The surface that the binder covers is a patch of helices and loops on a Class II aldolase/adducin N-terminal domain-containing protein from Bacillota. The binder is a 67-residue minibinder. All structures and outcomes here are model predictions, untested by experiment.

Target sequence: MTAKDIIEIGKRMYDKNYIVAHDGNISVLADNIVYITPTNISKGFMTEDQIVEMTLDGQVLNSAIPSSEYKMHLAVYNNNKNVHAVVHSHPLYATTFACMGKPLKSDILAEAMYQLGDIPIAKYEVPGSEEAAESVIPYCNDYNGILLEKHGLITWGFNLLDAYYKTEIAEFLAKITYNIGG

Starting binder: DERKERARRVAVQFRSYARAFNLDPRDVDANIGEGIDPDSPLYQELPPEVREFADQNREPLREYAAQ

Folding the sequences together gives this model.
């Protein structure tokens, strides 16, 4: 169930061009087990046996190799107990703002204002590093996601669809913001 | 100011969790407007998880409603 849901969202993200090549990672927390996408595989073409199972302290429980960015997902779960899913992607417009070093302001779009809120930006840290994982911690309790400077977008939610829809809304907000000159 | 901005962010979080439970946005906004009142039918109809969030965040949700 959890693995199939992650695979389905991976396919949707790939079809929407939110991820390219082997980038992006998706996780779900269920019964104190983190289910997370593997390293070095397209998230649009996963199978259930490729989904990694790990503990909240980072112990892998099956024979799969997790995303190199798994620490960032664990940081969110360990710092906001209401979060049960984390989605990281490189959608074109949100990533453009990440590269510009600019946050997203939600007040220009009703859907974003009510359902997403503002998306701040964290300073660049090397993807997969402890520092990259630590960079999300200040935002976990007050925001629904952040931009990672020069990198991409991470969103979180109560469940997988909630976290994923926040990615869709954030990317659409970024598109609108860009198109109106902002 | 920062207190008002934090109150707005908490309200967005409340709407996000309520949406995850398929609640009507109008009922969610009405709960906020009523000040997360334990005696209100709208509060009593909240799923336990959403109600717990509201209880833990009553003061910033009330601050948001006052704006």
């Amino acid at each position: 169930m959890t693995a199939k849901d992650i695979i389905e969202i991976g396919k949707r993200m790939y079809d929407k061009n939110y991820i390219v090549a082997h980038d992006g990672n998706i996780s779900v927390l269920a019964d104190n087990i983190v289910y997370i996408t593997p390293t070095n595989i397209s998230k649009g073409f996963m199978t259930e046996d490729q989904i990694v199972e790990m503990t909240l302290d980072g112990q892998v429980l099956n024979s799969a190799i997790p995303s190199s960015e798994y620490k960032m997902h664990l940081a969110v779960y360990n710092n906001n107990k209401n979060v049960h899913a984390v989605v990281h992607s490189h959608p074109l417009y949100a990533t453009t703002f990440a590269c510009m070093g600019k946050p997203l302001k939600s007040d220009i779009l009703a859907e974003a204002m009510y359902q997403l809120g503002d998306i701040p930006i964290a300073k660049y840290e090397v993807p997969g590093s402890e520092e990259a994982a630590e960079s999300v911690i200040p935002y976990c309790n007050d925001y629904n996601g952040i931009l990672l400077e020069k990198h991409g977008l991470i969103t979180w939610g109560f469940n997988l669809l909630d976290a994923y829809y926040k990615t869709e809304i954030a990317e659409f907000l970024a598109k609108i913001t860009y198109n109106i000159g902002g | 100011d920062e207190r008002k901005e934090r109150a707005r962010r908490v309200a967005v979080q409340f709407r996000s969790y309520a949406r995850a439970f398929n609640l009507d946005p109008r009922d969610v906004d009405a709960n906020i407007g009523e000040g997360i009142d334990p005696d209100s039918p709208l509060y009593q109809e909240l799923p336990p998880e959403v109600r717990e969030f509201a209880d833990q965040n009553r003061e910033p949700l009330r601050e948001y409603a006052a704006q």

Each design is made from, and compared with, the best one so far, called the template. Changes always refer to the binder.

## Design 1

Problem: What would you expect A11L, Q13K and Y17L in helix 1, together with D29L in helix 2, to do to binding?

Solution: They are predicted to weaken it. Neither this design nor the start can be placed reliably on the target, and no single change can be blamed.

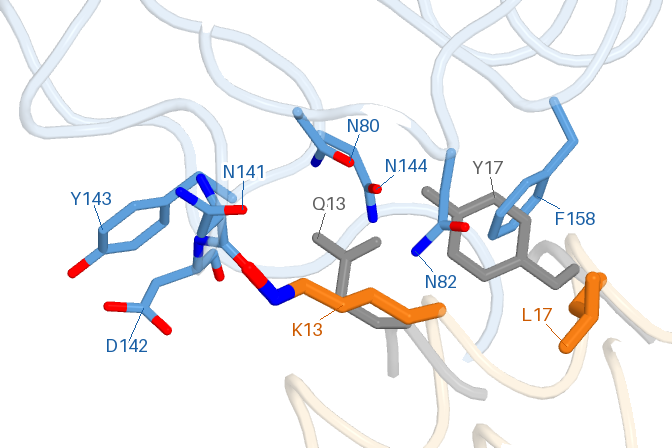
Q13K and Y17L near target Asn82, Asn144 and Phe158, with old side chains gray, new ones orange and target residues blue. These views use one predicted model apiece and draw its polar contacts as dashes; the text goes by what most predictions agree on, which may be fewer bonds.

## Design 2

Problem: Does S16D, in helix 1, do anything to binding?

Solution: Yes, it weakens predicted binding. It adds a negative charge, but the binder's placement is too uncertain for contacts to explain the result.

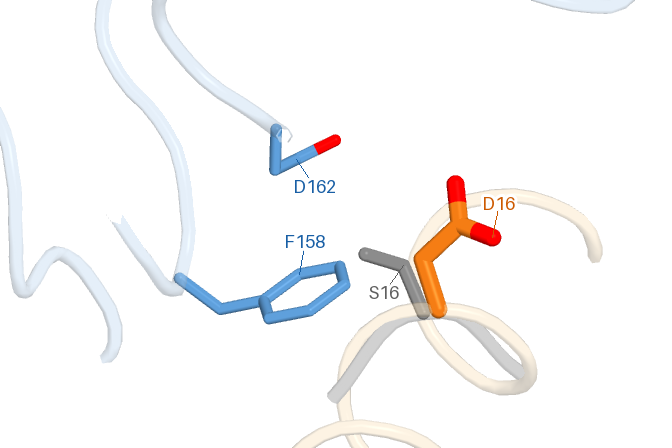
S16D near target Phe158 and Asp162, with the old binder laid onto the new pose.

## Design 3

Problem: Does binding get worse or better with R15Y, in helix 1?

Solution: Worse, the model predicts. An aromatic ring replaces a flexible, positive side chain, and again there are no dependable contacts to interpret.

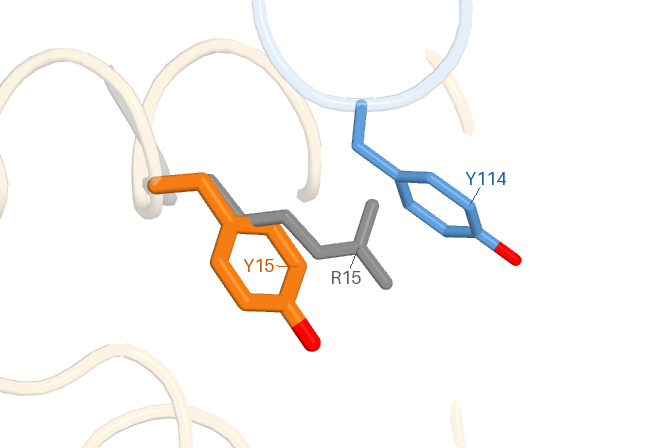
R15Y beside target Tyr114.

## Design 4

Problem: Verdict on V12S, in helix 1?

Solution: Detrimental, by prediction. Serine offers less nonpolar surface than valine, but with the binding geometry unresolved, the cause is unknown. The start remains the template.

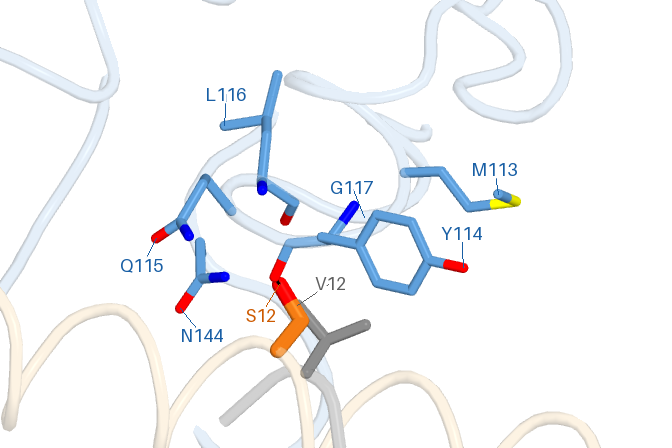
V12S near target Gln115, Leu116 and Gly117.

## Design 5

Problem: If the binder carried Y17A alone, would it bind more strongly?

Solution: Yes, it is predicted to. The binder now settles into a credible position, with its Ala17 against target Phe158. The small methyl group probably lets helix 1 approach more closely than tyrosine allows. Y17A enters the template.

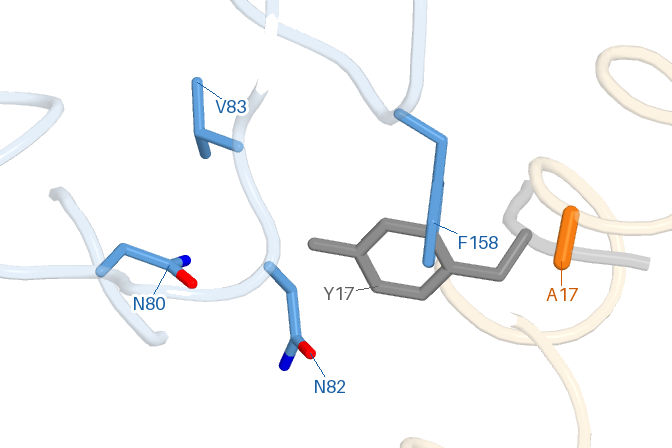
Y17A near target Asn82 and Phe158.

## Design 6

Problem: Is N22G, in a loop, a favourable change?

Solution: It is predicted to be neutral. Neither asparagine nor glycine keeps a lasting contact with the target, so the interface has little to gain or lose. The template keeps Asn22.

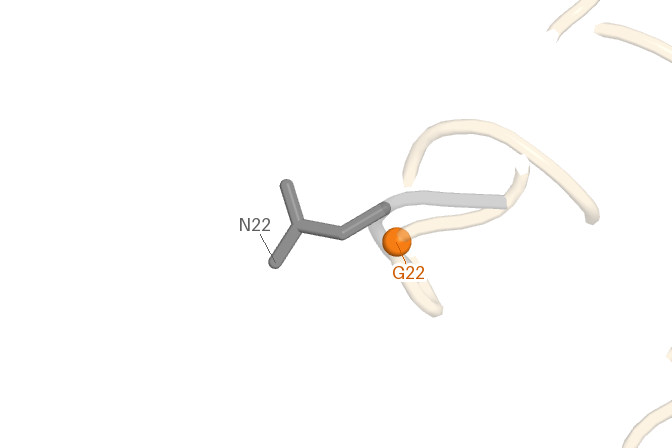
N22G, with no target residue close enough to draw.

## Design 7

Problem: What would you expect S16L to do to binding?

Solution: It is predicted to weaken it greatly. Binder Ser16 hydrogen-bonds to target Asp162 and Lys166, whereas with leucine the binder has no reliable placement. Leucine lacks the hydroxyl and is probably too bulky for this polar spot. The earlier aspartate may have suffered from sharing the charge of Asp162.

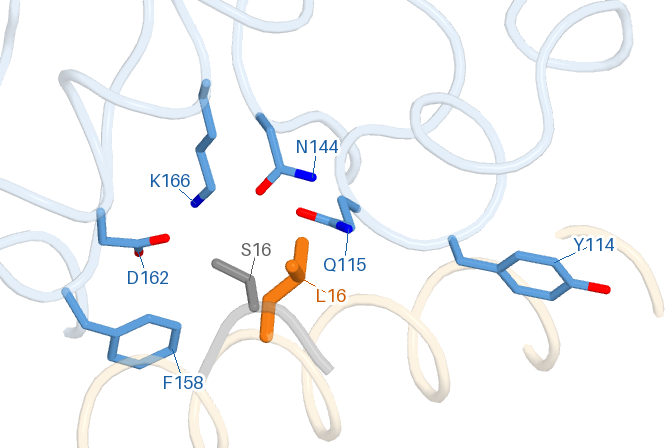
S16L among target Gln115, Asp162 and Lys166.

## Design 8

Problem: Does G35I, in helix 2, do anything to binding?

Solution: Yes, it strengthens predicted binding. Neither residue steadily touches the target, but elsewhere binder Arg15 gains a hydrogen bond to the backbone of target Tyr114, and binder Asp29 rests against that tyrosine. Replacing flexible glycine may steady the helix and so act indirectly. G35I joins the template.

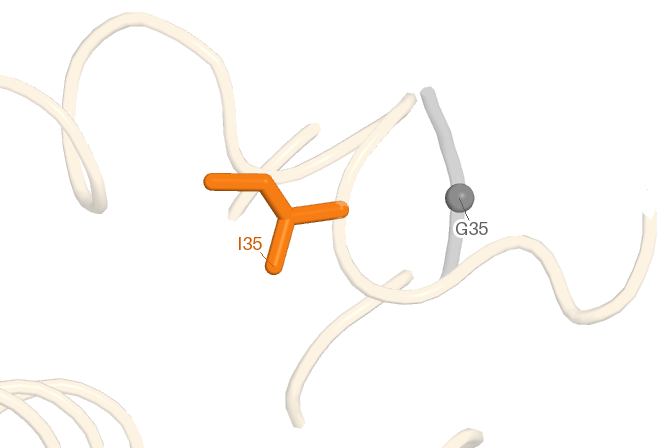
G35I, with the old binder laid onto the new pose and no target residue close enough to draw.

## Design 9

Problem: Does binding get worse or better with R19K, in helix 1?

Solution: Neither, the model predicts. Binder Arg19 lies against target Gln115, hydrogen-bonds to it and forms a salt bridge with Asp162. Lysine trades these for a salt bridge with target Glu111, apparently an even exchange. The template keeps arginine.

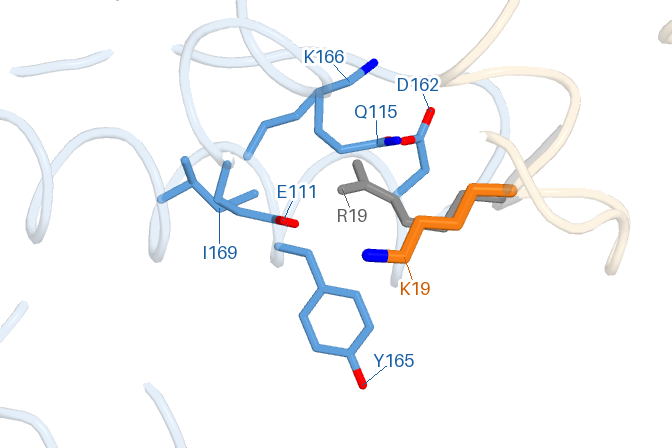
R19K near target Glu111, Gln115 and Asp162.

## Design 10

Problem: Verdict on Q56L, in helix 4?

Solution: Detrimental, by prediction. The amide of binder Gln56 hydrogen-bonds to target Asn82. Leucine cannot do so and makes no lasting contact in return, which probably explains the loss.

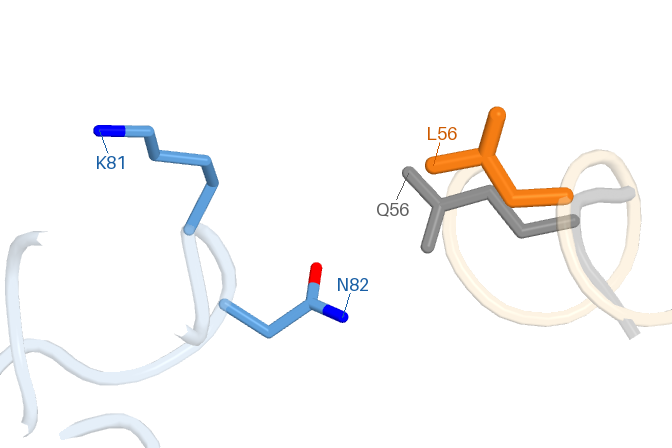
Q56L near target Lys81 and Asn82.

## Design 11

Problem: If the binder carried Q13T, would it bind more strongly?

Solution: Yes, it is predicted to. Binder Gln13 hydrogen-bonds to the backbone of target Asn141. Threonine instead hydrogen-bonds to Asn144 and nestles against Phe158, while binder Arg9 gains a hydrogen bond to the backbone of target Asp142. With both a hydroxyl and a methyl group, threonine seems suited to this partly polar, partly aromatic spot. Q13T is carried forward.

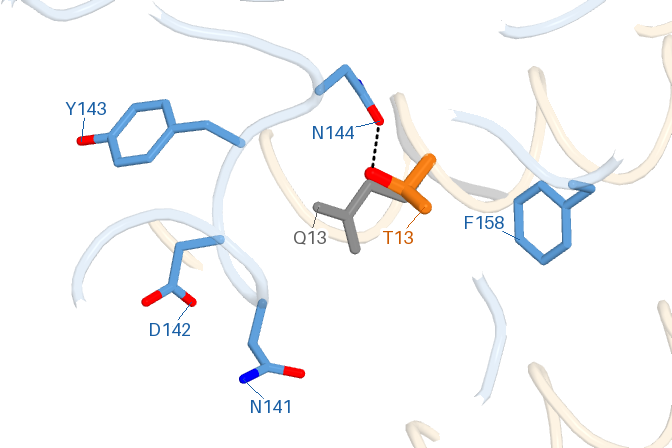
Q13T near target Asn141, Asn144 and Phe158.

## Design 12

Problem: Is A20I, in helix 1, a favourable change?

Solution: No, it is predicted to be strongly unfavourable. Binder Ala20 sits against target Asp162, and its backbone hydrogen-bonds to Asn159. Isoleucine keeps the first contact but loses the bond, probably because its branched side chain holds the helix away.

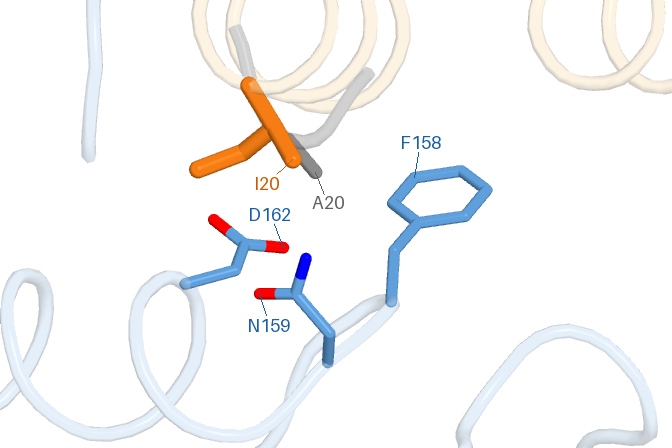
A20I beside target Asn159 and Asp162.

## Design 13

Problem: What would you expect R8D, in helix 1, to do to binding?

Solution: Essentially nothing, according to the model. Neither side chain engages the target steadily, which may be why reversing the charge is tolerated. The template keeps Arg8.

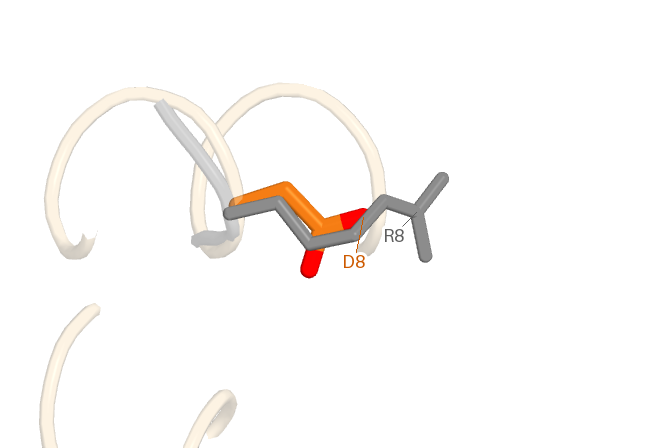
R8D, with no target residue close enough to draw.

## Design 14

Problem: Does E5Y, in helix 1, do anything to binding?

Solution: Yes, it weakens predicted binding. Binder Glu5 lies near target Asp118, a like charge. Tyrosine replaces that pairing with a hydrogen bond, and binder Arg9 gains a salt bridge with target Asp142. Both look helpful, so the contacts do not explain the result.

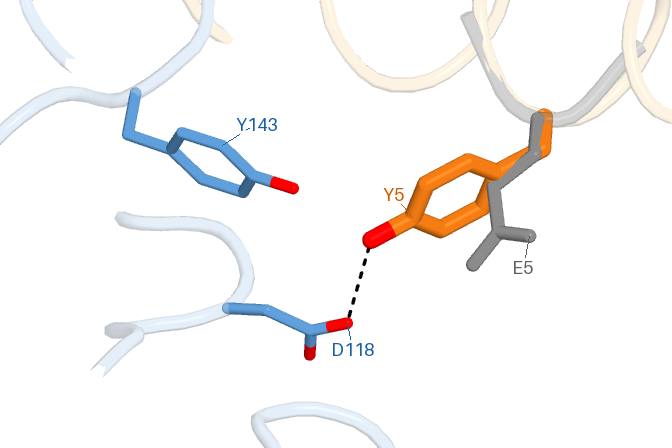
E5Y near target Asp118 and Tyr143.

## Design 15

Problem: Does binding get worse or better with F53L, in helix 4?

Solution: Much worse, the model predicts. Both residues touch target Phe158, but with leucine the hydrogen bond from the backbone of binder Ala20 to target Asn159 disappears. The larger, flat ring may be needed to seat helix 1 as well.

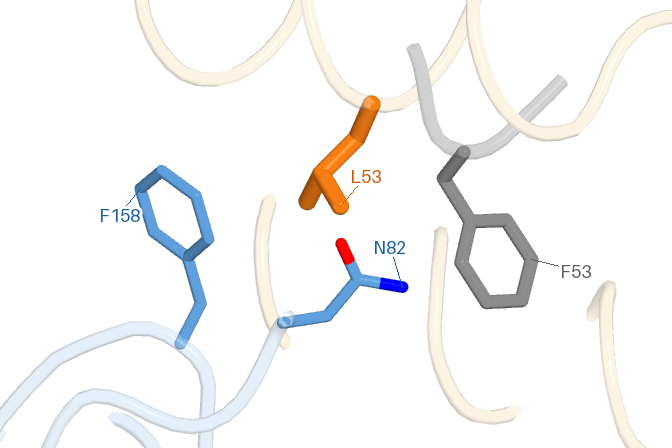
F53L near target Asn82 and Phe158.

## Design 16

Problem: Verdict on R19K, now that the template has Thr13?

Solution: Neutral, by prediction. Binder Arg19 here lies against target Gln115 and hydrogen-bonds to it, while lysine again pairs with Glu111. Either positive side chain seems able to find a partner, and the template is unchanged.

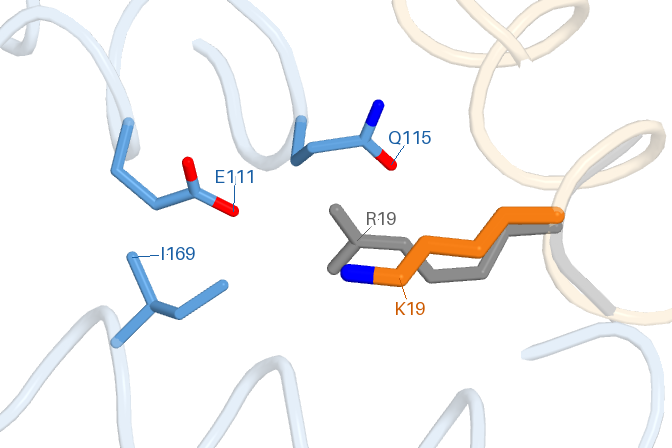
R19K near target Glu111 and Gln115.

## Design 17

Problem: If the binder carried S16T, A18F and R19K in helix 1, plus N57H in helix 4, would it bind more strongly?

Solution: Yes, it is predicted to. Binder Thr16 keeps serine's hydrogen bond to target Lys166, loses the one to Asp162, and adds close contact with Gln115 and Lys166. Binder Lys19 again swaps Gln115 for a salt bridge with Glu111.

Binder Phe18, like the alanine before it, has no lasting target contact. His57 only grazes target Asn82, and binder Asp29 loses touch with target Tyr114. Threonine's extra methyl may help, but no single change can be credited, and R19K alone is neutral. All four are kept.

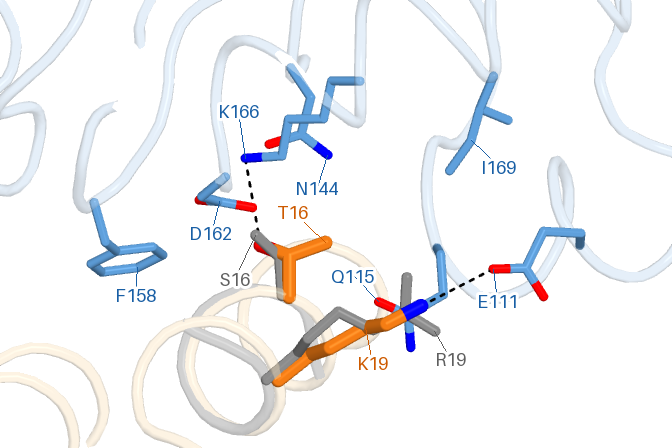
S16T and R19K near target Glu111, Gln115, Asp162 and Lys166.

## What this target wants

Design 17 is the best overall, combining Q13T, S16T, Y17A, A18F, R19K, G35I and N57H. It is predicted to bind far better than the start, through a confidently modelled interface.

Final binder: DERKERARRVAVTFRTAFKAFNLDPRDVDANIGEIIDPDSPLYQELPPEVREFADQHREPLREYAAQ

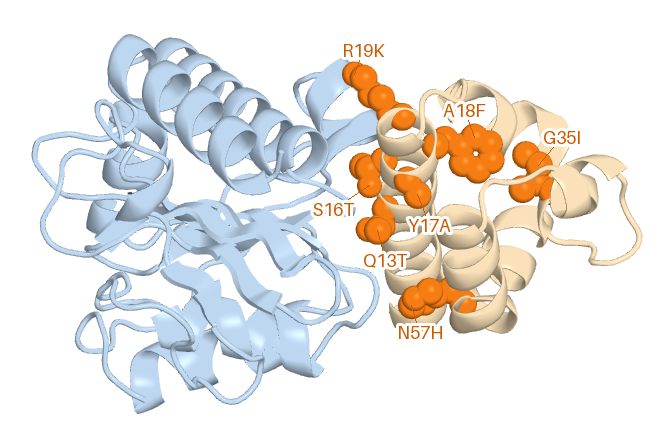
The final complex, with the target pale blue, the binder pale orange and side chains that differ from the start as orange spheres.

The predictions favour a close approach of helix 1 to target Phe158, which binder Thr13, Ala17, Phe21 and Phe53 surround. They favour alanine at binder positions 17 and 20, an aromatic ring at 53, and small hydroxyl-bearing residues at 13 and 16, facing target Asn144 and Lys166 respectively.

Around this core, binder Val12 lies on target Gln115, Leu116 and Gly117, Arg15 holds Tyr114, and Arg6 and Arg9 engage Asp142. The model favours an amide at binder position 56 for target Asn82, and accepts arginine or lysine at 19. Away from the interface, it prefers isoleucine to glycine at 35 and tolerates the changes tried at 8 and 22.

The predictions argue against bulk at binder positions 16, 17 and 20, aspartate at 16, and leucine at 53 or 56. They also disfavour tyrosine at 5, even though it adds a hydrogen bond.